Student: How does a binder grip a helical surface where leucines, valines and tyrosines lie among charged side chains? My target is the flagellar protein FliJ from Exiguobacterium.

Target: MKTIYERIIPLAEAEKDRVSKHTAEKKKQYEVEVEKLYHLLVRYEAFLKAQNETGTVELLASQYRERARDVVKQQIERQQLYVTQAKNQYERAQIDLKEALIEEKKFTRLQSNQLEENRRTLALVEQNQMDELALLQFGRRRTT

Starting binder: MSDRFRRIYKRIIFILERILRILQPSYSGDSDSEDGKFMAKKLQFIEDFFRDDIDEEDDDDEDDE

Predicted starting complex, target first:
Amino acid sequence: MKTIYERIIPLAEAEKDRVSKHTAEKKKQYEVEVEKLYHLLVRYEAFLKAQNETGTVELLASQYRERARDVVKQQIERQQLYVTQAKNQYERAQIDLKEALIEEKKFTRLQSNQLEENRRTLALVEQNQMDELALLQFGRRRTT
Amino acid sequence: MSDRFRRIYKRIIFILERILRILQPSYSGDSDSEDGKFMAKKLQFIEDFFRDDIDEEDDDDEDDE
Repeated sequence: MKTIYERIIPLAEAEKDRVSKHTAEKKKQYEVEVEKLYHLLVRYEAFLKAQNETGTVELLASQYRERARDVVKQQIERQQLYVTQAKNQYERAQIDLKEALIEEKKFTRLQSNQLEENRRTLALVEQNQMDELALLQFGRRRTT
Repeated sequence: MSDRFRRIYKRIIFILERILRILQPSYSGDSDSEDGKFMAKKLQFIEDFFRDDIDEEDDDDEDDE
């Protein structure tokens, strides 16, 4: 016996799968932007180390490296904005996924409950039919 | 995915701390303090920004997955 939820559950599963794939895509995008931030920090550190160790003898070369380091600082600020945007998009996708999971589980639970109710109702009908047959067959109640 | 993200986070914290040690002025303290303040803000931002992501990964809900 089928429930009224049989047609709804595949739709809820498909929506959950779609949102899950979208969430995974946003997670990857977020990780990429964070990795870009890390690489900018590595570059900034390299400029600091080069300036401290070797590059202070000539004023023009020192000024050029300081300007290049300032450009990397600006890139870090911009990348921080990109990381924030990517996190927001990922968090929105996570909320949508949570809602889709709840919706899928809700219908699955409702179907399970209705199937158990149907099974219990059928068992009661069958028990009543067996009790009726037992009453018609007096031998079983009087054979002791 | 959570392990990769946690590794990247740790690397970012580590390099920011290294950068701050280079920028720490044991002797003068003033000319490097602008880059030091900038990077200290970035460290604070990273710690606050990723705290929820790290905590969510540590609190995995096995029943929902």

Tutor: It must cover the greasy patches without burying unpaired charges. All structures and binding outcomes here are predicted, not measured. Each step mutates the baseline, the best binder so far; contact partners belong to the target.

Student: Evaluate M1A with I15E: better, worse or equivalent? M1 grazes K27 and E31; I15 sits against Y38, L41, V42 and E45.

Tutor: Far worse, with no reliable binding pose predicted. Glutamate probably suits neither that greasy patch nor the nearby E45, though M1A is not tested separately.

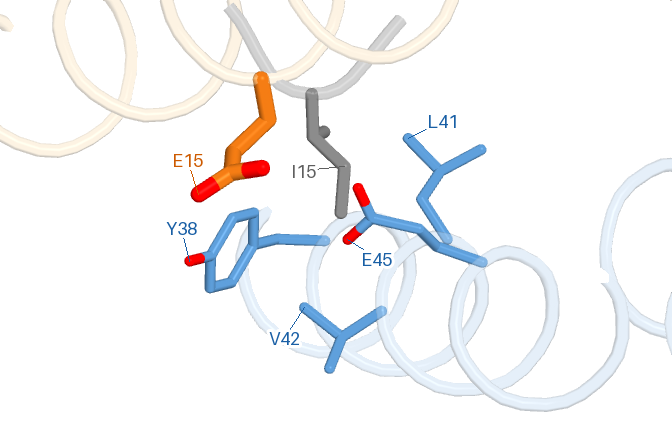
I15E overlaid on the earlier pose beside target Y38, L41, V42 and E45, with the old side chain gray, the new orange and target residues blue. These views use one predicted model apiece and draw its polar contacts as dashes; the text follows the consensus of the predictions, so the two can differ.

Student: Would I19L with L23Y strengthen binding? I19 touches L41, Y44 and E45; L23 touches L48.

Tutor: No, predicted binding weakens. Y23 keeps L48, but L19 retains only E45, suggesting that isoleucine's shape matters.

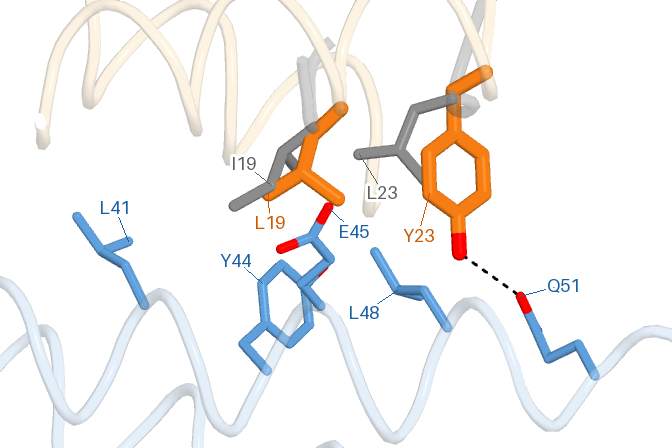
I19L and L23Y with target L41, Y44, E45, L48 and Q51.

Student: Is R11W with E56K beneficial, detrimental or neutral? R11 rests against Y38; E56 has no lasting partner.

Tutor: Neutral, by prediction. W11 still meets Y38 and K56 stays free. Either large side chain can apparently cover that ring.

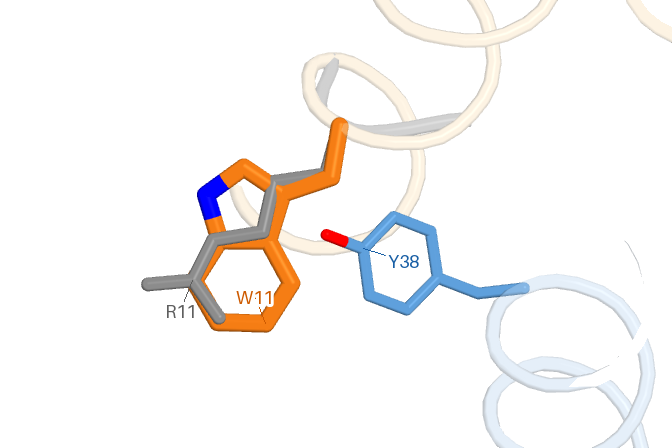
R11W with target Y38.

Student: Evaluate E56D with D64W. Neither old residue holds the target.

Tutor: Computed as equivalent. Neither replacement engages it either, which likely explains the indifference.

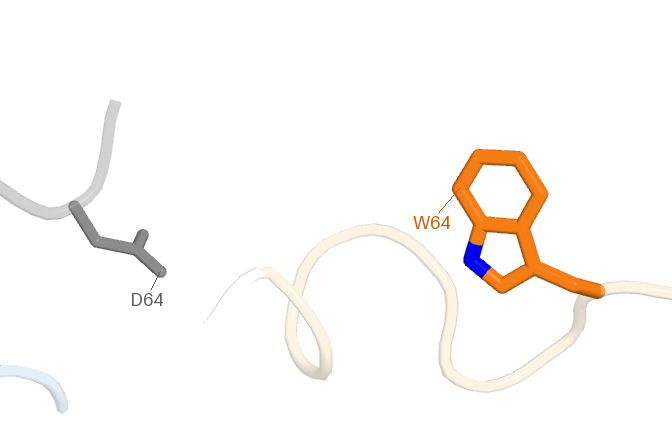
D64W, with the old binder overlaid on the new pose and no target residue close enough to draw.

Student: Would I8N with I12V strengthen binding? I8 contacts V34 and E35; I12 contacts Y38.

Tutor: No, it is expected to weaken. N8 only brushes E31, V34 and E35, while V12 keeps Y38. Reduced hydrophobic cover is a plausible cause.

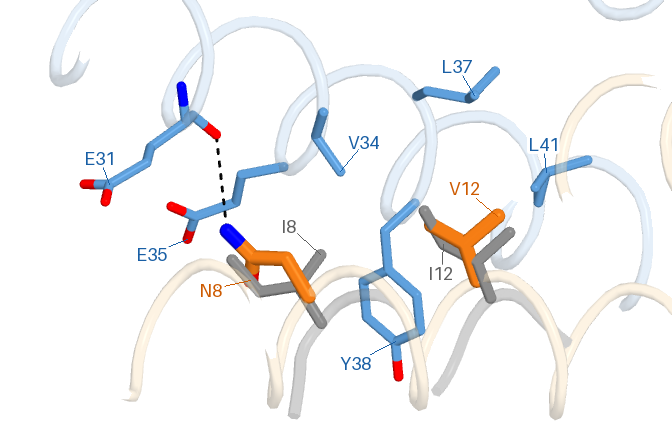
I8N and I12V with target E31, V34, E35, L37, Y38 and L41.

Student: How would you label I19N with D53N? I19 spans L41, Y44 and E45; D53 touches and hydrogen-bonds to Y30 and forms a salt bridge with K87.

Tutor: Strongly detrimental in the prediction. N19 hydrogen-bonds to E45 but abandons L41 and Y44. N53 keeps the Y30 hydrogen bond without the salt bridge. Either loss could matter.

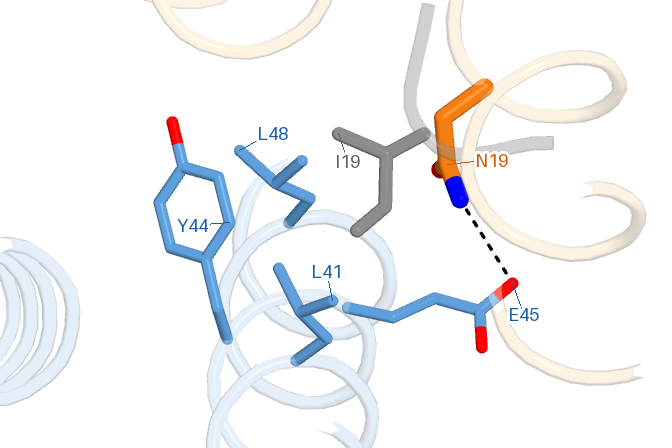
I19N with target L41, Y44, E45 and L48.

Student: Evaluate I46F with E56D. I46 just reaches L37; E56 is unengaged.

Tutor: A better predicted binder, so both mutations enter the baseline. F46 lies against L37 and Q80, and binder I12 gains L37. D56 remains free and appeared in a neutral step earlier, so the ring filling a gap is the likelier explanation.

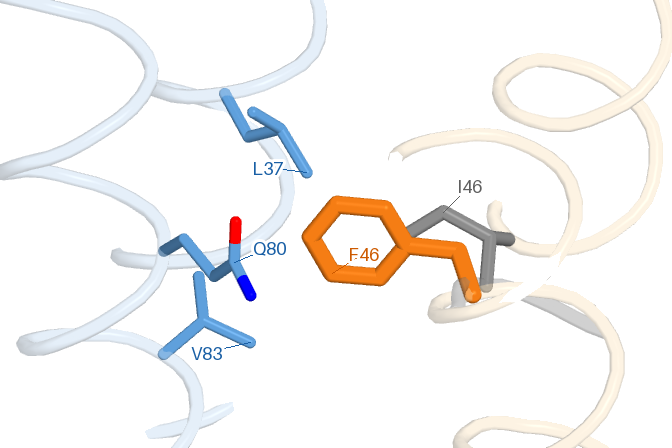
I46F with target L37, Q80 and V83.

Student: Would F5Y, L23I and F45L strengthen binding? F5 contacts K27, Y30 and E31; L23 meets L48; F45 covers Q80.

Tutor: No, modelled binding weakens greatly. Y5 loses K27, I23 keeps L48, and L45 hardly reaches Q80. Thinner packing may contribute, but no mutation is isolated.

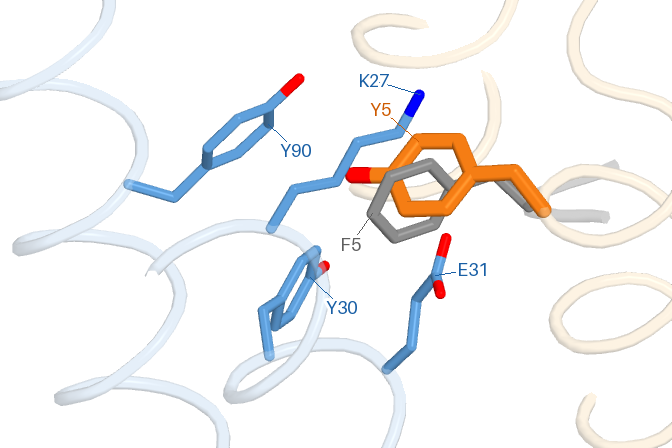
F5Y with target K27, Y30, E31 and Y90.

Student: Which label fits L23F with F46A? L23 touches L48; F46 touches L37 and Q80.

Tutor: Detrimental, as computed. F23 retains L48, while A46 loses both partners, consistent with that position needing bulk.

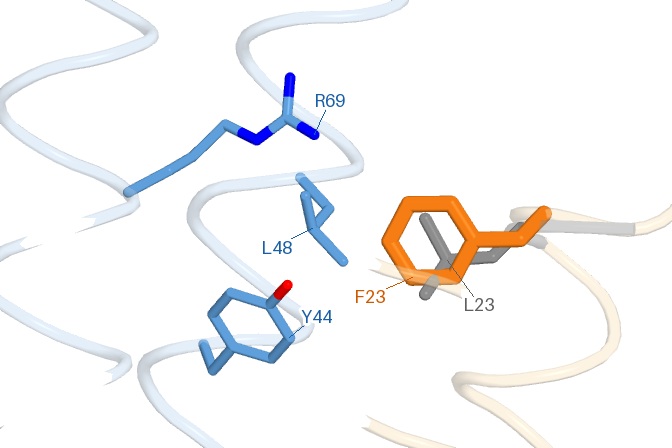
L23F with target Y44, L48 and R69.

Student: Evaluate F5W with R18N. F5 lies along K27, Y30 and E31; R18 pairs with E45 near the like-charged K49.

Tutor: Equivalent in the prediction. W5 trades K27 for V34, and N18 only skims E45. Perhaps relieving repulsion offsets the lost salt bridge.

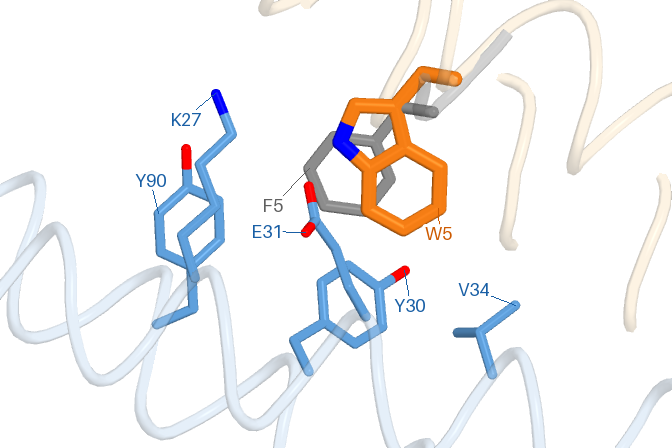
F5W with target K27, Y30, E31, V34 and Y90.

Student: Would L23Y with F45T strengthen binding? The old residues meet L48 and Q80, respectively.

Tutor: No, predicted binding falls sharply. Y23 keeps L48 and adds a hydrogen bond to Y44, but T45 scarcely meets Q80. Binder K42 also loses its bonds to E77 and Q80, suggesting a loosened second helix.

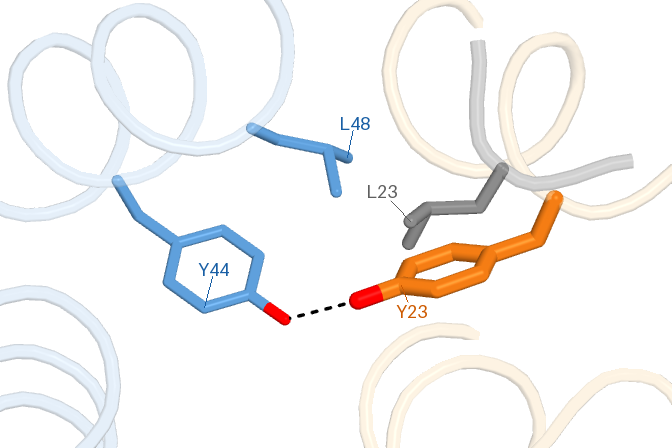
L23Y with target Y44 and L48.

Student: How would you label M39A, F45N and D53Y? M39 contacts L41 and Y44, F45 covers Q80, and D53 bonds to Y30 and K87.

Tutor: Detrimental, the predictions say. A39 and N45 lose their partners, while Y53 leans against Y30 and Y90 without the polar bonds. Any of these losses could contribute.

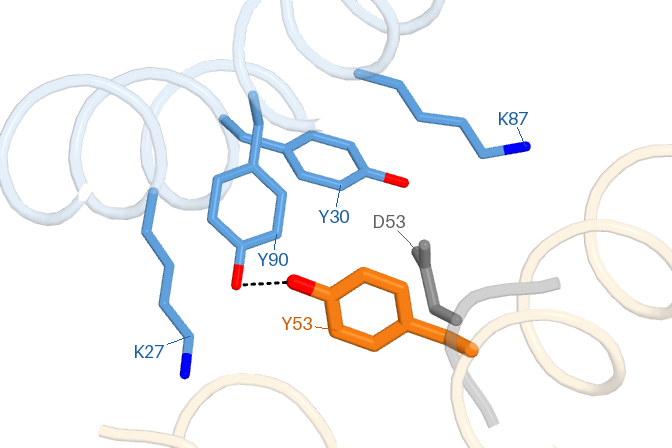
D53Y with target K27, Y30, K87 and Y90.

Student: Evaluate S31V with D52E. S31 has no regular partner; D52 forms a salt bridge with K87.

Tutor: Modelled as equivalent. V31 stays free, and E52 keeps the bridge, though it nears the like-charged E91. Preserving the charge seems sufficient.

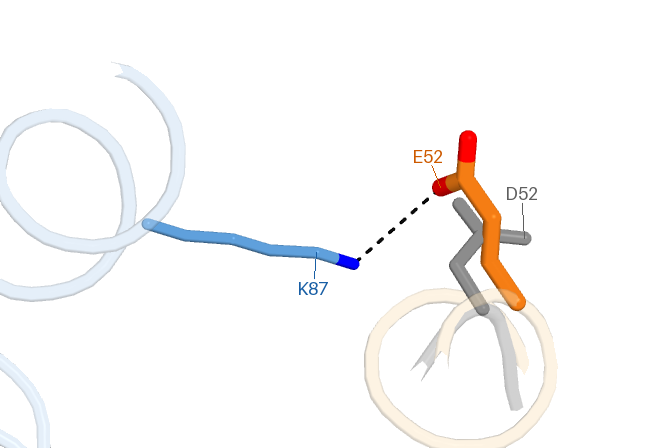
D52E with target K87.

Student: Would R11N, L16Y and R18Y strengthen binding? R11 touches Y38, L16 touches L41, and R18 pairs with E45.

Tutor: No, it is predicted to be far weaker. Each keeps its partner, although Y18 cannot form the salt bridge. Binder I8, I12 and I19 lose V34, L37 and L41, respectively. Tyrosine at 16 may crowd the interface, but it is not isolated.

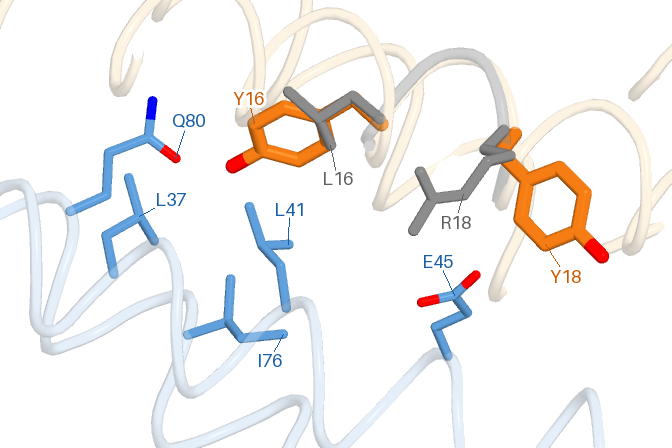
L16Y and R18Y with target L37, L41, E45, I76 and Q80.

Student: Which label fits F5L, Y9L and D60Q? F5 contacts K27, Y30 and E31; Y9 and D60 have no consistent partners.

Tutor: Beneficial by prediction, and all three join the baseline. L5 keeps those contacts, L9 reaches V34, and Q60 stays free. Binder F50 gains Y30 and V83, and binder D32 pairs with R69. The leucines may let the helices settle closer, though the credit cannot be divided.

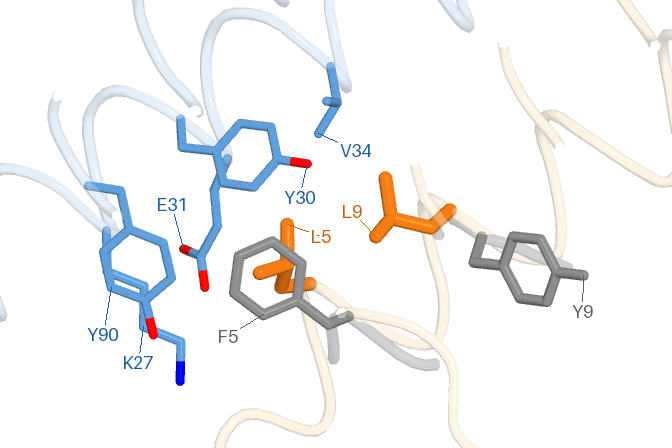
F5L and Y9L with target K27, Y30, E31, V34 and Y90.

Student: Evaluate I12V, S26M and K42E. I12 touches V34, L37 and Y38; S26 is free; K42 bonds to E77 and Q80.

Tutor: A worse predicted binder. V12 keeps only Y38, M26 grazes R69, and E42 touches Q80 but loses both bonds. Shortened packing and reversed charge are both plausible causes.

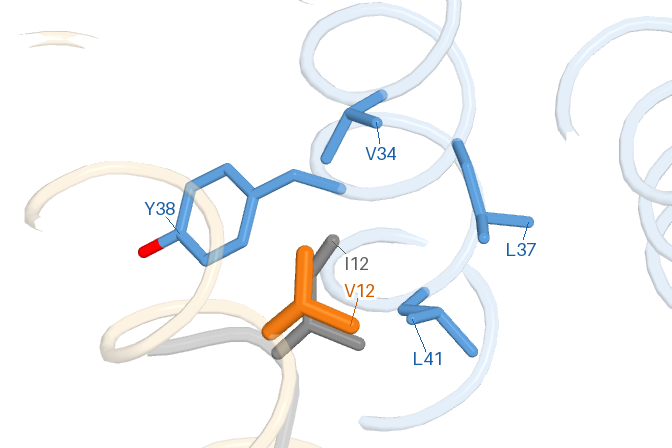
I12V with target V34, L37, Y38 and L41.

Student: Which design is best overall?

Tutor: The baseline carrying F5L, Y9L, I46F, E56D and D60Q, which has a confidently modelled interface and is predicted to bind better than the start.

Final binder: MSDRLRRILKRIIFILERILRILQPSYSGDSDSEDGKFMAKKLQFFEDFFRDDIDDEDDQDEDDE

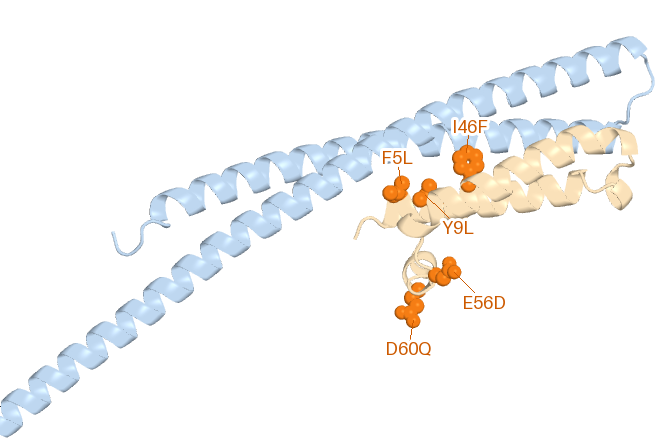
The final complex, with the target pale blue, the binder pale orange and side chains changed from the start as orange spheres.

Student: So what does this target want?

Tutor: The predictions favor a hydrophobic stripe on the binder's first helix: leucines at 5, 9, 16 and 23 and isoleucines at 8, 12, 15 and 19, covering the target from Y30 to L48. On the second helix, they favor M39 against target L41 and Y44, and phenylalanines at 45 and 46 over target Q80, with F46 also reaching L37. Around this core, binder K42 and D53 complement target E77 and K87.

Binder positions 11, 18, 31, 56 and 64 look more tolerant. The predictions disfavor polar residues at binder 8, 15 and 19, smaller ones at 12, 39, 45 and 46, and aromatics at 16 and 23. Because mutations came in groups, each of these preferences remains an inference.